Sequence variants of a minibinder against a START domain protein

The target is a START domain-containing protein from Halodesulfovibrio.

Target sequence: MNDSFFEIQQRDLAVLIEEHGETVTLTQNKADTPINMMISSVPDAPNWVREYRQRDETNWFVARVVGSDLPTGLSAKVAVTDSIGTKFTMQDFKPIGRPHNGKFVGYMLALVTNTRLGGL

Starting minibinder sequence: SEREERMMRQALIVFVYEEGDPSQPEETSRLLARAAGVPEDVARRIVDAILGAGDEDLEELERIFAEYREPLVRFARSFLRKVLLGEN

Folding the sequences together gives this model.
């Protein structure tokens, strides 16, 4: 057995995202990076997101990404364009799990679109 | 099967790290026991194995899968479906 259980956990998450997610374009510092994500809508901002935005007009999503796929130095002000062209702004992110040698199994990203919910 | 074991690991990884709290293994174990319908002591062994992420932890998880396969497969299918559809 050549893989550590940490590496097996990363691969398990990667397989889940490959089977049920999509390849998106992550845009940071004018650079586009293709990255696999599993994006799901959520009813409200995740509780770990720092609140600076108007929440009544915001559609919230959570994305999951394998830890080895997320570029070092990722800021909270990046854009994601999904496979059908929907544009998201990342509001925050957090690691999934404990660090192992400075690496995480994955990350959760809090994404928003600025699509208005009817006439609030 | 290998596919079932992967599915069980996938569900447990997502559950322990996202629904649970890695800093609160006792609380995470109670949540898992309720969700999967396994005894709390079995759930604690699962949580400790996922968080430990070592070779001995993988062996321990494989033993648990052999004994509790049906409830864990059922849990994994149900939980991953919820993750894929999002929280309602």
């Amino acid at each position: 057995m050549n893989d550590s259980f940490f590496e097996i956990q990363q691969r398990d998450l990667a397989v889940l995202i490959e089977e049920h997610g999509e390849t998106v374009t992550l845009t940071q510092n004018k650079a586009d990076t293709p990255i696999n994500m599993m994006i799901s809508s959520v009813p409200d901002a995740p509780n770990w997101v720092r609140e600076y935005r108007q929440r009544d007009e915001t559609n919230w999503f959570v994305a999951r990404v394998v830890g080895s796929d997320l570029p070092t130095g990722l800021s909270a002000k990046v854009a994601v364009t999904d496979s059908i062209g929907t544009k998201f702004t990342m509001q925050d992110f957090k690691p999934i799990g404990r660090p192992h040698n400075g690496k995480f199994v994955g990350y959760m990203l809090a994404l928003v679109t600025n699509t208005r919910l009817g006439g609030l | 099967s290998e596919r079932e074991e992967r599915m069980m690991r996938q569900a447990l990884i997502v559950f322990v790290y996202e629904e649970g709290d890695p800093s609160q293994p006792e609380e995470t174990s109670r949540l898992l026991a309720r969700a999967a319908g396994v005894p709390e002591d079995v759930a604690r062994r699962i949580v400790d194995a996922i968080l430990g992420a070592g070779d001995e932890d993988l062996e321990e998880l494989e033993r648990i899968f052999a004994e509790y396969r049906e409830p864990l497969v059922r849990f994994a299918r149900s939980f991953l479906r919820k993750v894929l559809l999002g929280e309602n």

All structures and binding effects here are computed predictions, not measurements.

The first candidate changes binder Leu84 to Ile in helix 4, where the leucine rests against target His20 and Met38. Swapped into the starting sequence, the mutation is predicted to boost binding. Ile84 keeps the histidine contact but no longer packs against the methionine, so its branching near the backbone may simply fit better, though the contacts do not show why. This becomes the parent sequence.

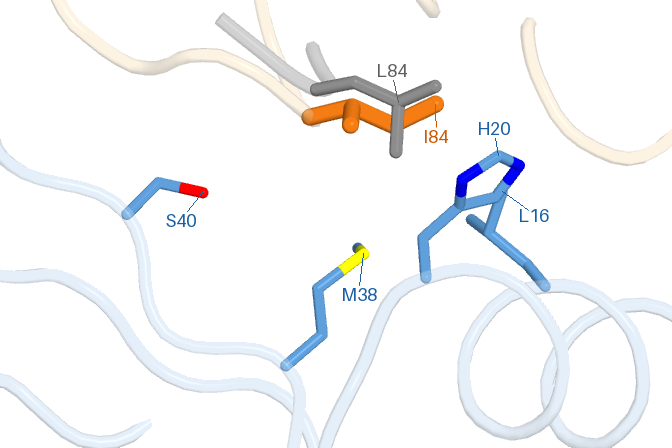
Leu84 to Ile, with the old side chain in gray, the new one in orange, and target Leu16, His20, Met38 and Ser40 in blue. Throughout, dashed lines are the polar contacts of just the one model drawn; the discussion ignores those that don't recur across predictions.

Next come two binder loop mutations, Gly20 to Asp and Glu87 to Tyr. The glycine grazes target Lys94, and the glutamate grazes target Ser41 and Pro43. If both are made, predicted binding is comparable. Asp20 forms a salt bridge with target Arg98, while Tyr87 only brushes the serine. The charge pair may gain little over contact with water. The parent sequence stays.

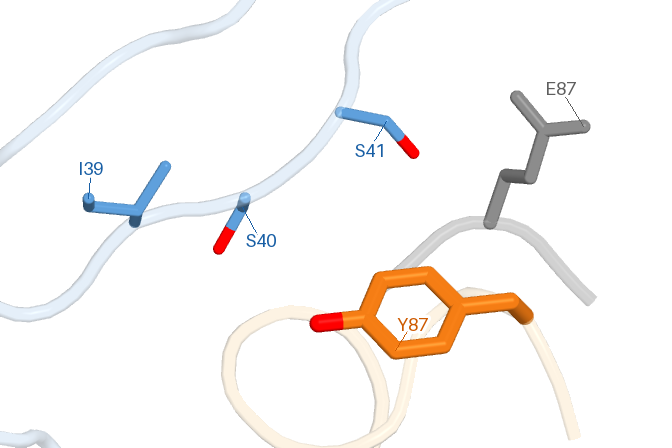
Glu87 to Tyr near target Ile39, Ser40 and Ser41, with the old binder overlaid on the new pose.

Leu51 to Val shortens a residue in binder helix 3 that lies against target Arg98. With valine in place, the target is predicted to be engaged better than by the parent sequence. Val51 hardly reaches the arginine, but the backbone of binder Gly52 now hydrogen bonds to it. The benefit may come from this local adjustment more than from valine itself. The mutation is carried forward.

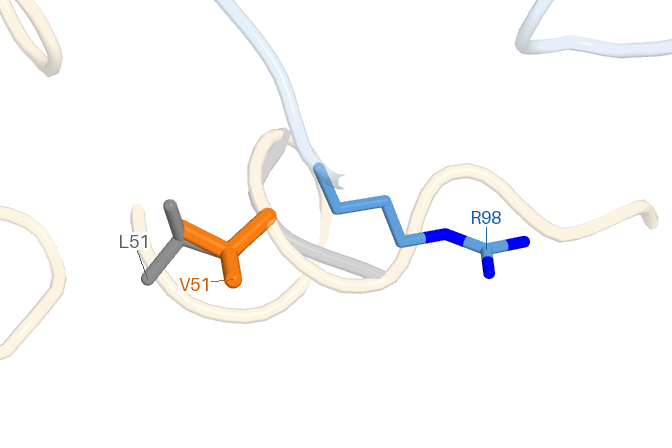
Leu51 to Val beside target Arg98.

Ala11 to Tyr puts a large ring at a position in binder helix 1 that has no consistent target contact. The change severely impairs predicted binding. Tyr11 reaches target Leu16, but binder Leu80 loses its hold on that residue, and a backbone hydrogen bond between binder Glu87 and target Ser41 disappears. The ring probably crowds helix 4 away from the target. Alanine stays.

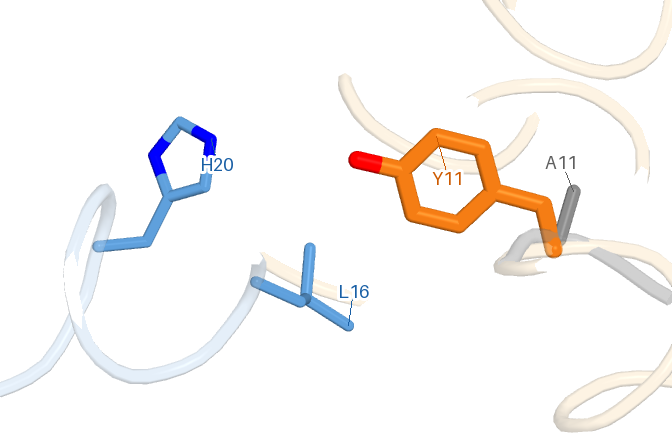
Ala11 to Tyr with target Leu16 and His20.

Also in helix 1, Ile13 to Leu is paired with Val14 to Leu. The isoleucine sits against target Gln9 and Ile96, and the valine skims target Leu16. If both mutations are made, binding is expected to be better. Leu13 keeps the same partners, Leu14 lightly touches target Leu13, Leu16 and Ile96, and binder Tyr17 gains hydrogen bonds with target Lys94 and the backbone of target Arg98. The leucines may seat the helix better on this largely hydrophobic patch, though neither can be credited alone. Both join the parent sequence.

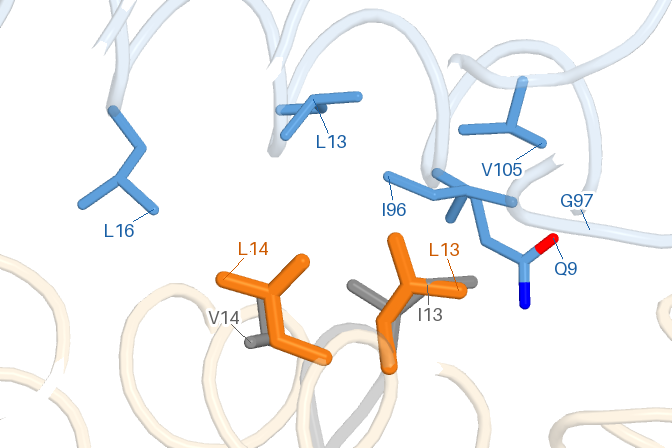
Ile13 to Leu and Val14 to Leu, facing target Gln9, Leu13, Leu16 and Ile96.

Leu61 to Ile alters a helix 4 residue that contacts target Phe5. With it in place, the target is engaged about as well as by the parent sequence in the prediction. Ile61 still meets the ring, and binder Leu58 picks up target Ile8. Either isomer seems to supply enough hydrophobic surface, and leucine is retained.

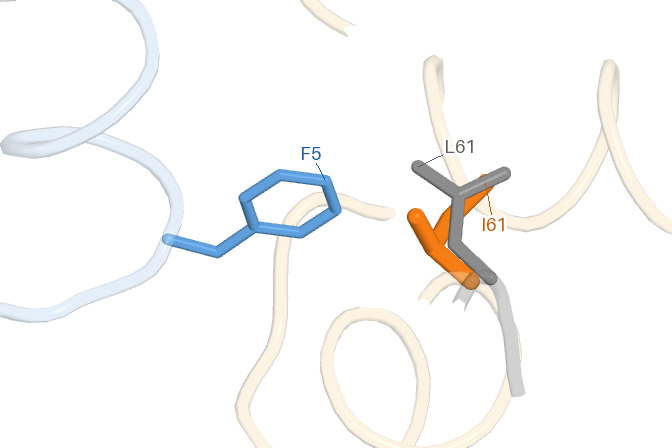
Leu61 to Ile next to target Phe5.

Leu85 to Phe enlarges a helix 4 side chain that just reaches target Ser40. Swapped into the parent sequence, it does not appreciably alter predicted binding. The ring remains peripheral, which probably explains the indifference. Binder Ile84 gains contact with target Leu16, while binder Glu87 loses a hydrogen bond to target Ser41. The mutation is not kept.

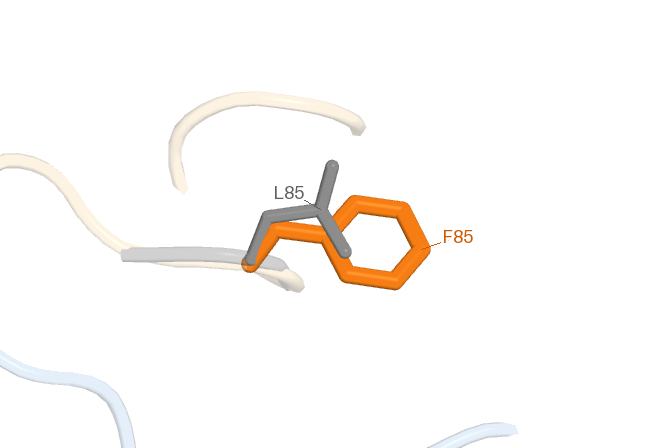
Leu85 to Phe, with no target residue close enough to draw.

Another candidate combines Ala53 to Gly in a binder loop with Val83 to Ile in helix 4. The alanine brushes target Phe5, Phe6 and Gln9, and the valine's backbone hydrogen bonds to target Ser40. If both are made, computed binding is comparable. Ile83 preserves that bond, which needs no particular side chain. Binder Asp55 gains a hydrogen bond to the backbone of target Phe5 as binder Ile50 loses one to target Gln9, possibly an even trade. Neither mutation is adopted.

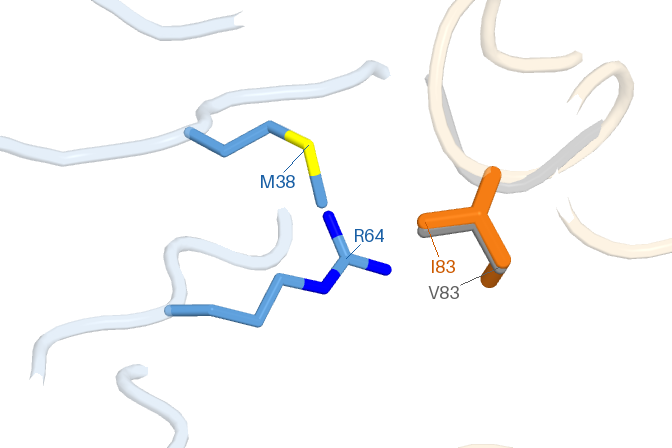
Val83 to Ile with target Met38 and Arg64.

Asp57 to Lys reverses the charge of a helix 4 residue lying against target Phe5. With lysine in place, modelled binding matches that of the parent sequence. Lys57 contacts the same ring, suggesting that charge matters little here. Binder Asp55 bonds to that phenylalanine's backbone, while binder Leu61 loses its packing there. Aspartate stays.

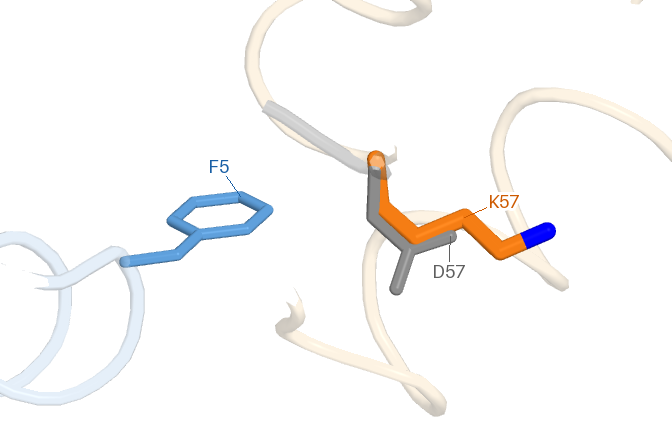
Asp57 to Lys beside target Phe5.

Ile50 to Val in helix 3 comes with Glu87 to Asp in the binder's tail. Both old residues hydrogen bond through their backbones, to target Gln9 and Ser41 respectively. Swapped in together, the mutations leave predicted binding about the same. The bonds persist, and Asp87 adds contact with target Val42 and Pro43. These positions appear to work mainly through the backbone, and the parent sequence is unchanged.

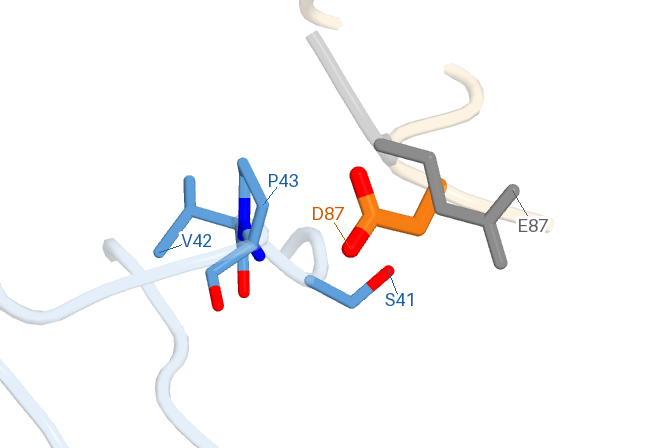
Glu87 to Asp alongside target Ser41, Val42 and Pro43.

Glu62 to Arg flips a charge in helix 4 at a site with no lasting target contact. If it is made, binding is expected to be comparable. Arg62 finds no partner either, the likely reason for the flat result, although binder Glu87 gives up a hydrogen bond to target Ser41. The mutation is left out.

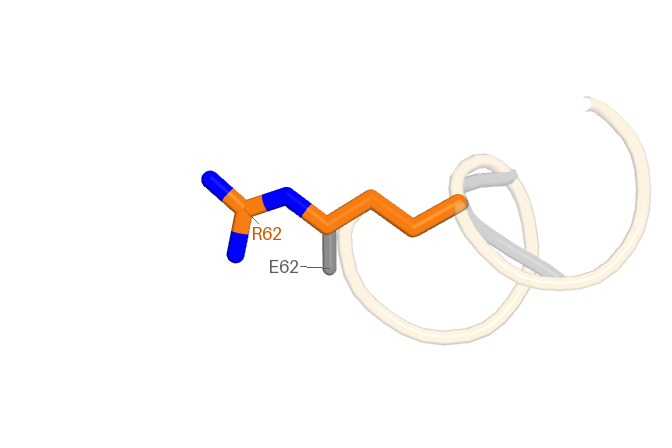
Glu62 to Arg, with no target residue within drawing range.

Arg9 to Leu in helix 1 is combined with Glu87 to Tyr. The arginine contacts target Ile8 and forms a salt bridge with target Asp12, while the glutamate's backbone pairs with target Ser41. With both in place, the target is predicted to be engaged as well as before. Leu9 settles against target Phe5, binder Arg6 moves against target Asp12, and Tyr87 keeps the backbone bonds while contacting target Val42 and Pro43. New packing may offset the lost salt bridge, but the effects cannot be separated. Neither mutation carries forward.

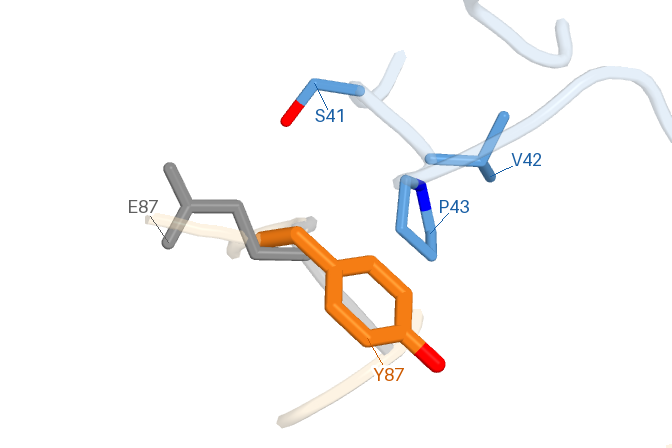
Glu87 to Tyr with target Ser41, Val42 and Pro43.

Binder Leu13 to Ala trims the helix 1 side chain that rests on target Gln9 and Ile96. Swapped into the parent sequence, it impairs predicted binding. Ala13 makes no stable contact. Elsewhere, binder Val83 gains target Arg64, binder Ile84 gains target Leu16 and Ser40, and binder Glu87 loses a hydrogen bond to target Ser41. The added contacts apparently cannot make up for a gap under helix 1, so leucine stays.

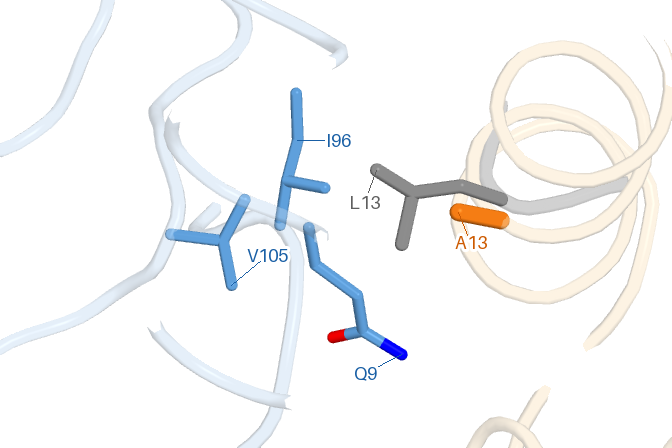
Binder Leu13 to Ala opposite target Gln9, Ile96 and Val105.

Gly54 to Asp and Glu59 to Ala change a loop residue that skims target Phe5 and a helix 4 residue with no regular target partner. If both are made, predicted binding is similar. Asp54 still only skims the ring and Ala59 stays out of contact, so both are probably too peripheral to matter. The parent sequence stands.

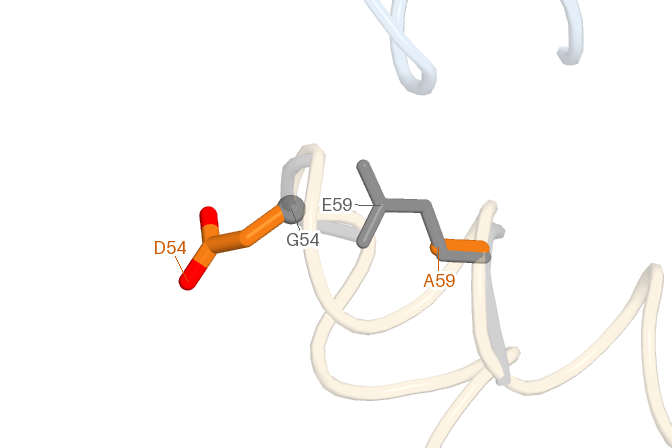
Gly54 to Asp and Glu59 to Ala, with no target residue near enough to show.

Ala53 to Gly returns, now with Ala66 to Arg in helix 4. The former alanine lightly touches target Phe5, Phe6 and Gln9, and the latter lies off the interface. With both in place, computed binding is on a par with the parent sequence. Arg66 gains no contact, and binder Tyr17 loses its bond to target Arg98. Again binder Asp55 bonds to target Phe5 while binder Ile50 lets go of target Gln9, which suggests that the flexible glycine drives this exchange. Neither mutation is kept.

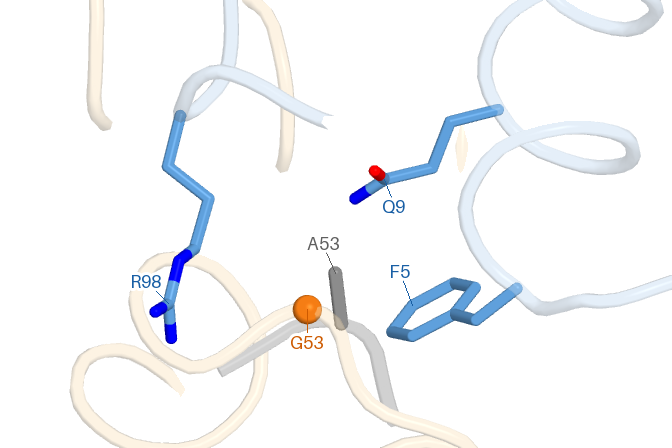
Ala53 to Gly near target Phe5, Gln9 and Arg98.

Val51 to Leu restores the starting residue in helix 3, where valine grazes target Arg98. Swapped back in, it does not noticeably alter predicted binding. Leu51 now also only grazes the arginine, and binder Ala53 packs against it. Valine's earlier advantage may therefore depend on context, since binder positions 13 and 14 have changed in between. Valine is retained.

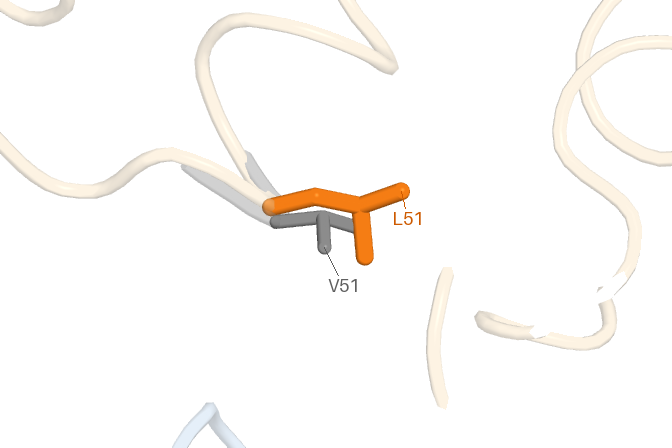
Val51 to Leu, with no target residue close enough to appear.

The best design carries Ile13 to Leu, Val14 to Leu, Leu51 to Val and Leu84 to Ile. It is predicted to bind far better than the start, with a confidently modelled interface.

Final sequence: SEREERMMRQALLLFVYEEGDPSQPEETSRLLARAAGVPEDVARRIVDAIVGAGDEDLEELERIFAEYREPLVRFARSFLRKVILGEN

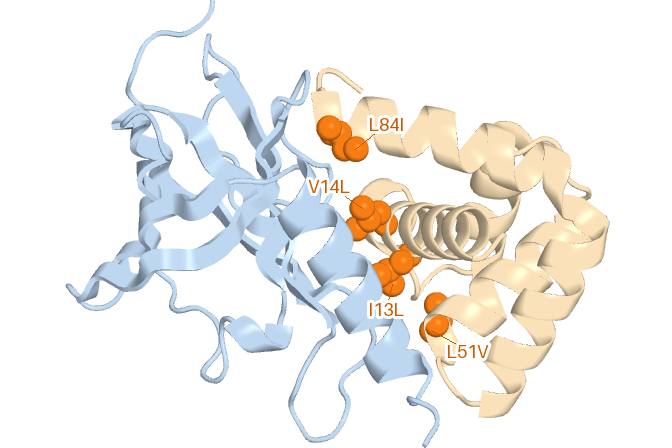
The final complex, with the target in pale blue, the binder in pale orange, and side chains that differ from the start as orange spheres.

The predictions favor a binder whose helix 1 lays medium-sized aliphatic side chains on the target, with leucines at 13 and 14 near target Ile96. Around them, binder Tyr17 covers target Ile96 and Gly97 and adds hydrogen bonds, acidic Glu18 pairs with target Arg64, and Arg9 and Gln10 engage target Asp12, although the Arg9 salt bridge appears replaceable.

On helix 4, they favor aliphatic residues at 58 and 61 against target Phe5, leucine at 80 against target Leu16, and isoleucine at 84 against target His20. Binder positions 50, 83 and 87 contribute backbone hydrogen bonds and tolerate the substitutions tried, while 51 accepts valine or leucine in the final setting. Changing peripheral charges brings no predicted gain. The things to avoid are a bulky ring at binder position 11 and a side chain at position 13 too short to reach the target.